# Editing a nanobody against ribonuclease VapC

We start with a nanobody that rests all three of its CDR loops on a largely helical face of its target, the bacterial ribonuclease VapC. Every structure here is modelled, and every effect on binding comes from calculation rather than experiment.

The target sequence: MIAIDTNVLLRYLLRDDEGQAERARRVIEGGERVLITDVVLAETVWTLAGRRYRATRADLIDLIHNLLQDANLRFEDDEVVWSALQAYRRTEADFADALIACKAEKLAAAGDELSTVYTFDDVALQLPGTAKP

The starting nanobody: EVQLVESGGGLVQPGGSLRLSCAASGYSISPYDMGWYRQAPGKGREFVAAINVISITTYADSVKGRFTISRDNSKNTVYLQMNSLRAEDTAVYYCAAAKYGSSTYDYWGQGTQVTVSS

Numbering runs sequentially along each chain, not by an antibody scheme. In CDR1, Ser30 and Pro31 lie against the target's Asn66, and Asp33 forms a salt bridge with the target's Arg15. CDR2 sets Ile54 against the target's Leu14 and Leu48, and Ile56 against its Tyr53. In CDR3, Lys99 pairs with the target's Asp70, while Tyr100 hydrogen-bonds to that aspartate and leans on the target's Tyr12 and Leu13. Framework Asn73 adds a hydrogen bond to the target's Asp62.

Each mutant is made from, and compared with, the best design so far, which we call the template.

## 1. p.Ile54Leu

We begin in CDR2, where Ile54 nestles among the target's Leu14, Leu48, Ala55 and Asp59. The edit swaps it for its isomer, leucine.

Predicted binding is greatly reduced, and the mutant cannot be placed reliably on the target. Size and hydrophobicity hardly change, so we infer that this patch is sensitive to where the side chain branches.

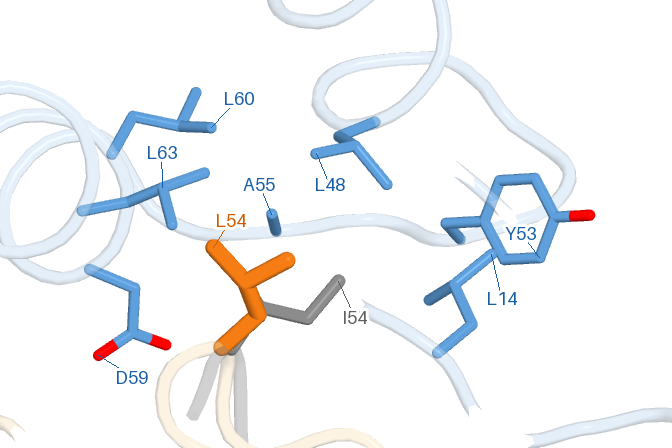
Close-up of p.Ile54Leu, with the old side chain gray, the new one orange, and target residues including Leu14, Leu48 and Ala55 blue. Only one of the repeated predictions is pictured each time, with dashes for its possible hydrogen bonds; the description keeps to bonds found in a majority of the models.

## 2. p.Ser102Asp

Over in CDR3, Ser102 hydrogen-bonds through its backbone to the target's Arg15. Aspartate brings a negative charge here.

The result is a large predicted loss, with no dependable pose to inspect. The target's Glu29 also lies nearby, and repulsion from it may outweigh any attraction to arginine.

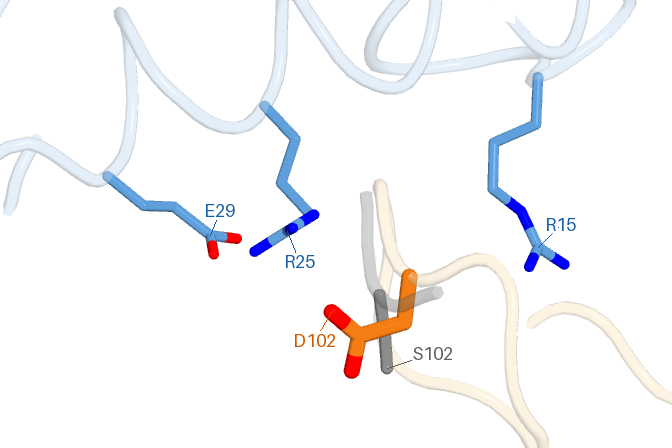
The p.Ser102Asp mutant laid onto the template's pose, with the target's Arg15, Arg25 and Glu29.

## 3. p.Ile54Arg

Back to Ile54, which touches the target's acidic Asp59 as well as Leu14, Leu48 and Ala55. This time it becomes arginine.

Predicted binding is sharply reduced, and the binding mode becomes uncertain. A long, charged side chain probably fits poorly among leucines, even with an aspartate close by.

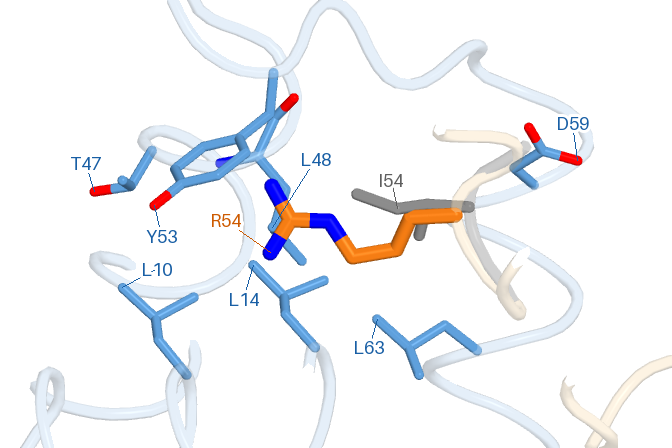
The p.Ile54Arg mutant laid onto the template's pose, among target residues including Leu14, Leu48 and Asp59.

## 4. p.Ser102Asn

Now Ser102, with its backbone bond to the target's Arg15, becomes asparagine, a neutral amide.

We see a predicted loss, so the starting design is still our template. The bond to Arg15 survives, but the binder's Tyr100 loses its hydrogen bond to the target's Asp70. Perhaps asparagine nudges the loop while gaining nothing in return.

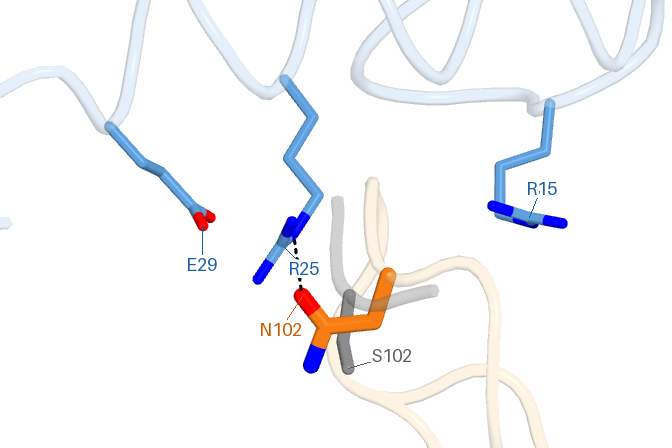
The p.Ser102Asn edit beside the target's Arg15, Arg25 and Glu29.

## 5. p.Ser103Pro

One step along CDR3, Ser103 only grazes the target's Arg15 and Arg25. Proline takes its place.

Predicted binding is improved, and this mutant becomes the template. Pro103 rests against the target's Arg25. Its ring offers nonpolar surface and restricts the backbone, and either effect could contribute.

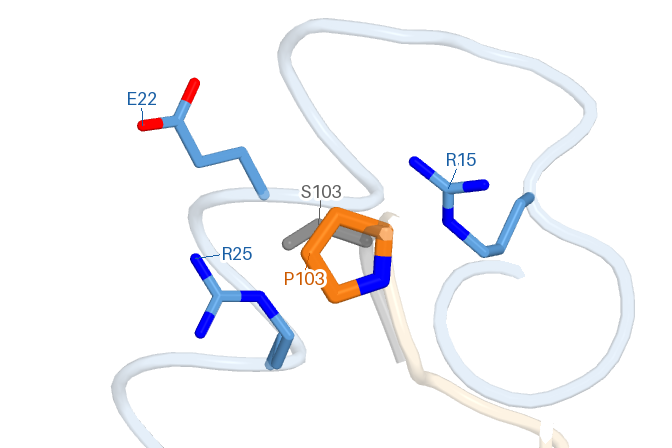
The p.Ser103Pro edit with the target's Arg15, Glu22 and Arg25.

## 6. p.Ser30Thr/p.Ile54Ser

Here two edits arrive together. Ser30, which touches the target's Asp62 and hydrogen-bonds to its Asn66, gains a methyl group. Ile54, lying against the target's Leu14, Ala55 and Asp59, shrinks to serine.

The predicted loss is large, and no trustworthy pose emerges. Stripping hydrophobic surface from position 54 is a plausible cause, but we cannot separate it from the threonine's effect.

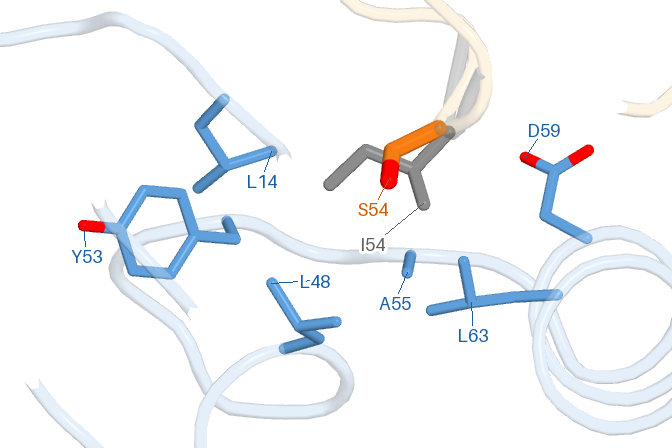
The p.Ile54Ser edit laid onto the template's pose, near target residues including Leu14, Ala55 and Asp59.

## 7. p.Ser102Glu

Ser102 still holds the target's Arg15 through its backbone. Glutamate puts an acid here on a longer arm than aspartate's.

Predicted binding is strongly reduced, and the nanobody's placement is unclear. Both acids fare worse than the neutral amide did, suggesting that negative charge is unwelcome here.

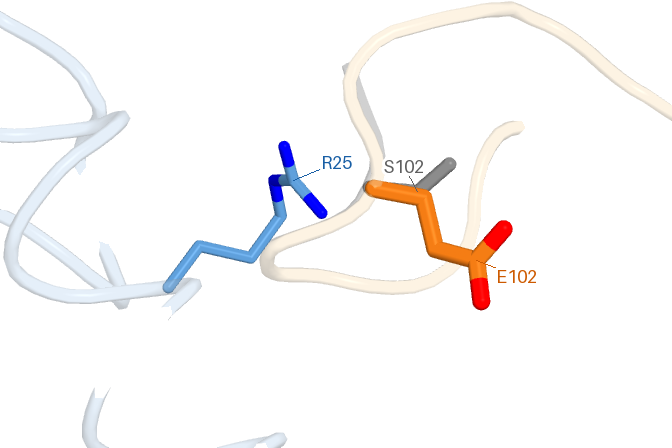
The p.Ser102Glu mutant laid onto the template's pose, beside the target's Arg25.

## 8. p.Ser55Lys

In CDR2, Ser55 hydrogen-bonds to the target's Asp59. Lysine replaces its short hydroxyl side chain with a long, positive one.

A large predicted loss follows, without a reliable pose. Opposite charges pair well only when geometry allows, and lysine may simply overshoot a partner that serine reaches neatly.

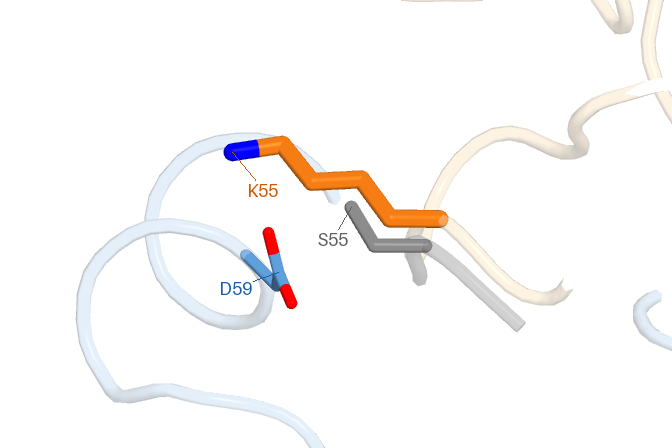
The p.Ser55Lys edit next to the target's Asp59.

## 9. p.Val53Ile/p.Ser102Arg

Val53 in CDR2, which just brushes the target's Leu13, Asp59 and Leu63, grows to isoleucine. Meanwhile Ser102, backbone-bonded to the target's Arg15, becomes arginine.

Together they give a predicted gain, and both enter the template. Ile53 settles against the target's Leu13, and Arg102 forms a salt bridge with its Glu29. There are apparent costs: Arg102 approaches the target's like-charged Arg25, and the binder's Ser30 loses its backbone bond to the target's Asn66. The new contacts presumably outweigh these, though this mutant cannot divide the credit.

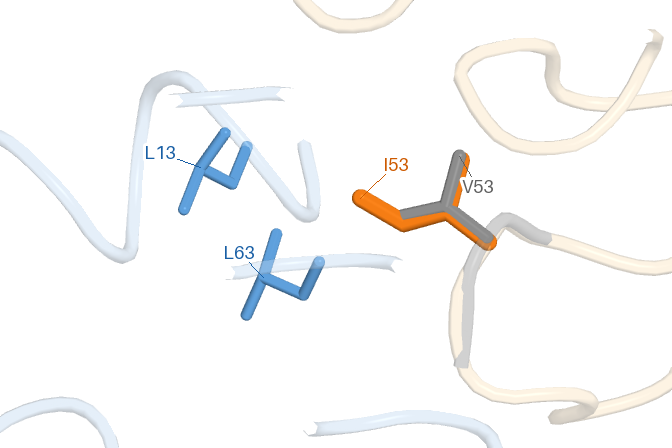
The p.Val53Ile edit with the target's Leu13 and Leu63.

## 10. p.Asp106Gly

Asp106, late in CDR3, makes no lasting contact with the target. Glycine removes its side chain.

Predicted binding is improved, and we carry the edit forward. Gly106 makes no steady contact either, but things shift elsewhere. Gly101 gains a backbone bond to the target's Arg15, Pro103 trades the target's Arg25 for Arg15, and Arg102 no longer crowds Arg25. Ser30 also regains its backbone bond to the target's Asn66. Removing the aspartate seems to let the loop settle differently.

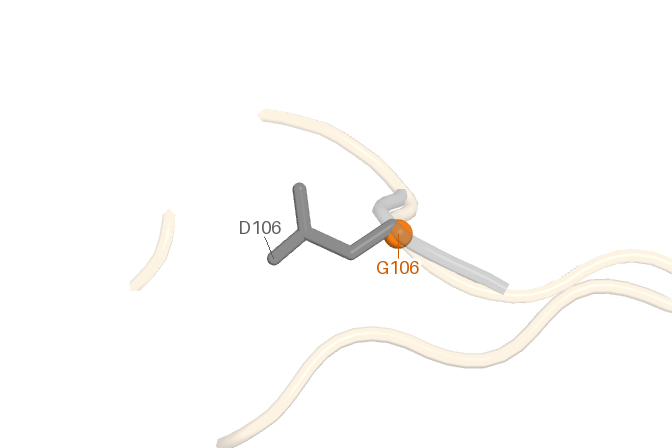
The p.Asp106Gly edit, with no target residue close enough to draw.

## 11. p.Arg102Ile

Arg102 now lies against the target's Glu29 and forms a salt bridge with it. Isoleucine makes the position shorter and nonpolar.

Predicted binding is reduced, so arginine stays. Ile102 only skims the target's Arg15 and Glu29. This single edit supports a contribution from arginine itself, most likely through the salt bridge.

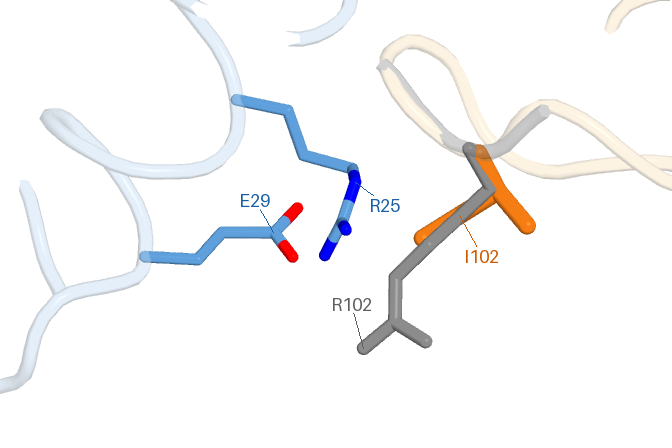
The p.Arg102Ile edit near the target's Arg25 and Glu29.

## 12. p.Gly101Ser

Gly101 uses its backbone to hydrogen-bond with the target's Arg15 and with the backbone of its Tyr12. Serine adds a small side chain.

This brings a large predicted loss. Ser101 touches Tyr12 and bonds to its backbone, but the backbone-to-backbone pairing is gone. Although Arg102 gains a backbone bond to the target's Arg15, Pro103 loses contact with that residue. Tyr100 lets go of the target's Asp70, and the Ser30 backbone of the target's Asn66. The loop probably needs glycine's compactness or backbone freedom here.

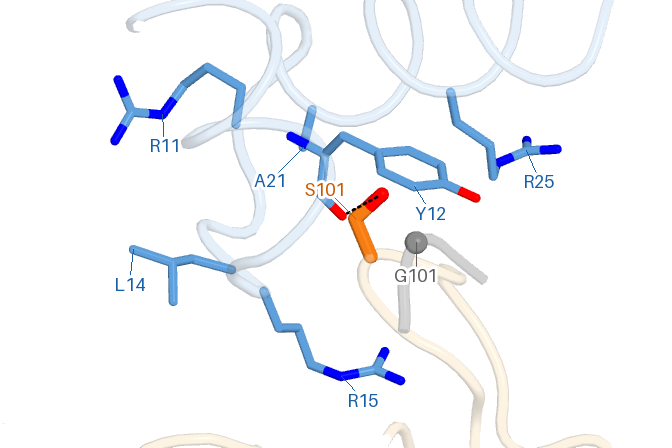
The p.Gly101Ser edit among target residues including Tyr12, Leu14 and Arg15.

## 13. p.Ile53Ser

Ile53 sits against the target's Leu13, and serine makes it small and polar.

Predicted binding is greatly reduced, leaving no well-defined complex. Since valine and isoleucine both support a modelled interface, this position appears to need hydrophobic bulk.

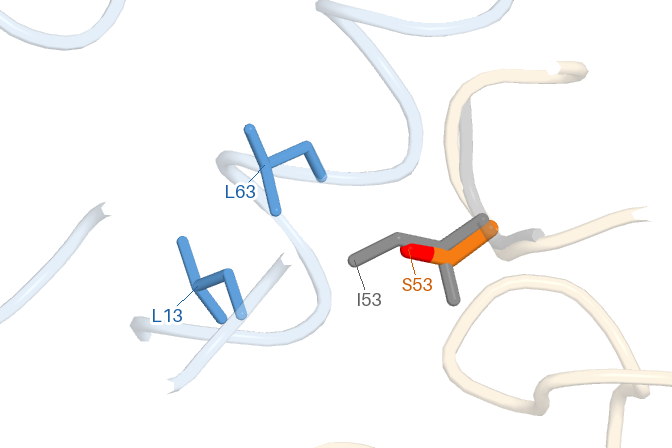
The p.Ile53Ser mutant laid onto the template's pose, with the target's Leu13 and Leu63.

## 14. p.Thr58Glu

Thr58, at the end of CDR2, has no consistent partner on the target. Glutamate adds a negative charge there.

Predicted binding is essentially unchanged, and the template keeps threonine. Glu58 finds no partner either, so its charge is probably too remote to matter.

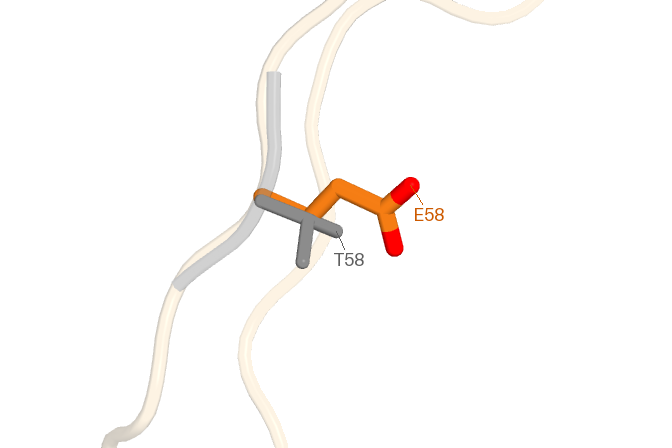
The p.Thr58Glu edit, with no target residue near enough to show.

## 15. p.Gly106Ala

We return to Gly106, which has no steady hold on the target, and add a methyl group.

Predicted binding is about the same, so glycine stays. Ala106 likewise stands clear of the target. This suggests that the earlier predicted gain owes more to losing aspartate than to glycine's flexibility.

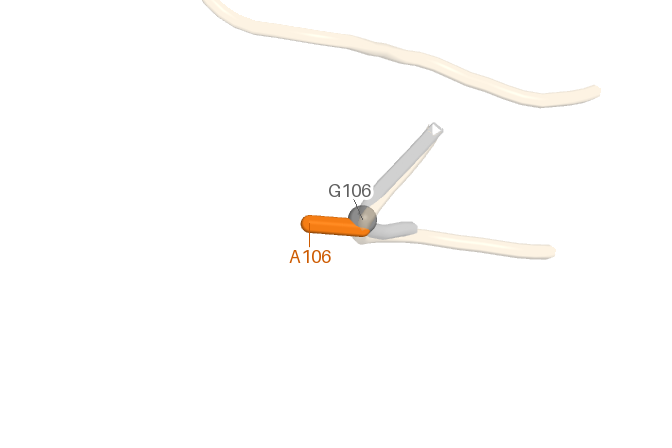
The p.Gly106Ala edit, with no target residue within drawing range.

## What this target asks of a binder

The best design overall is mutant 10, carrying p.Val53Ile/p.Ser102Arg/p.Ser103Pro/p.Asp106Gly. Its predicted binding is greatly improved over the start, and its interface is modelled with confidence.

Its sequence: EVQLVESGGGLVQPGGSLRLSCAASGYSISPYDMGWYRQAPGKGREFVAAINIISITTYADSVKGRFTISRDNSKNTVYLQMNSLRAEDTAVYYCAAAKYGRPTYGYWGQGTQVTVSS

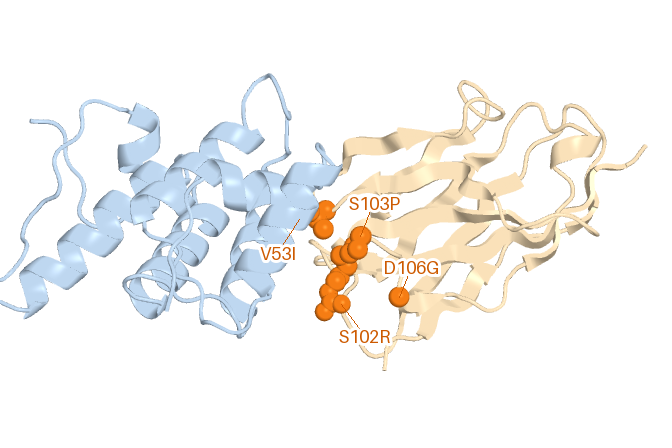
The whole final complex, with the target pale blue, the binder pale orange, and side chains that differ from the start as orange spheres.

In CDR2, the predictions favor isoleucine at both 53 and 54, covering the target's Leu13, Leu14 and Leu48, with a small hydrogen-bonding serine at 55 facing its Asp59. Alongside, Ser30, Pro31 and Asn73 hold the target's Asp62 and Asn66, though none is tested alone.

In CDR3, they favor keeping the aromatic Tyr100 against the target's Tyr12 and Leu13 and bonded to its Asp70. They favor glycine at 101 for backbone pairing, a long positive side chain at 102 for the target's Glu29, and proline at 103 against its Arg15. Away from the interface, a small neutral residue suits 106 better than aspartate.

They argue against acids at 102, serine at 53 or 101, lysine at 55, and reshaping position 54, where even leucine brings a large predicted loss.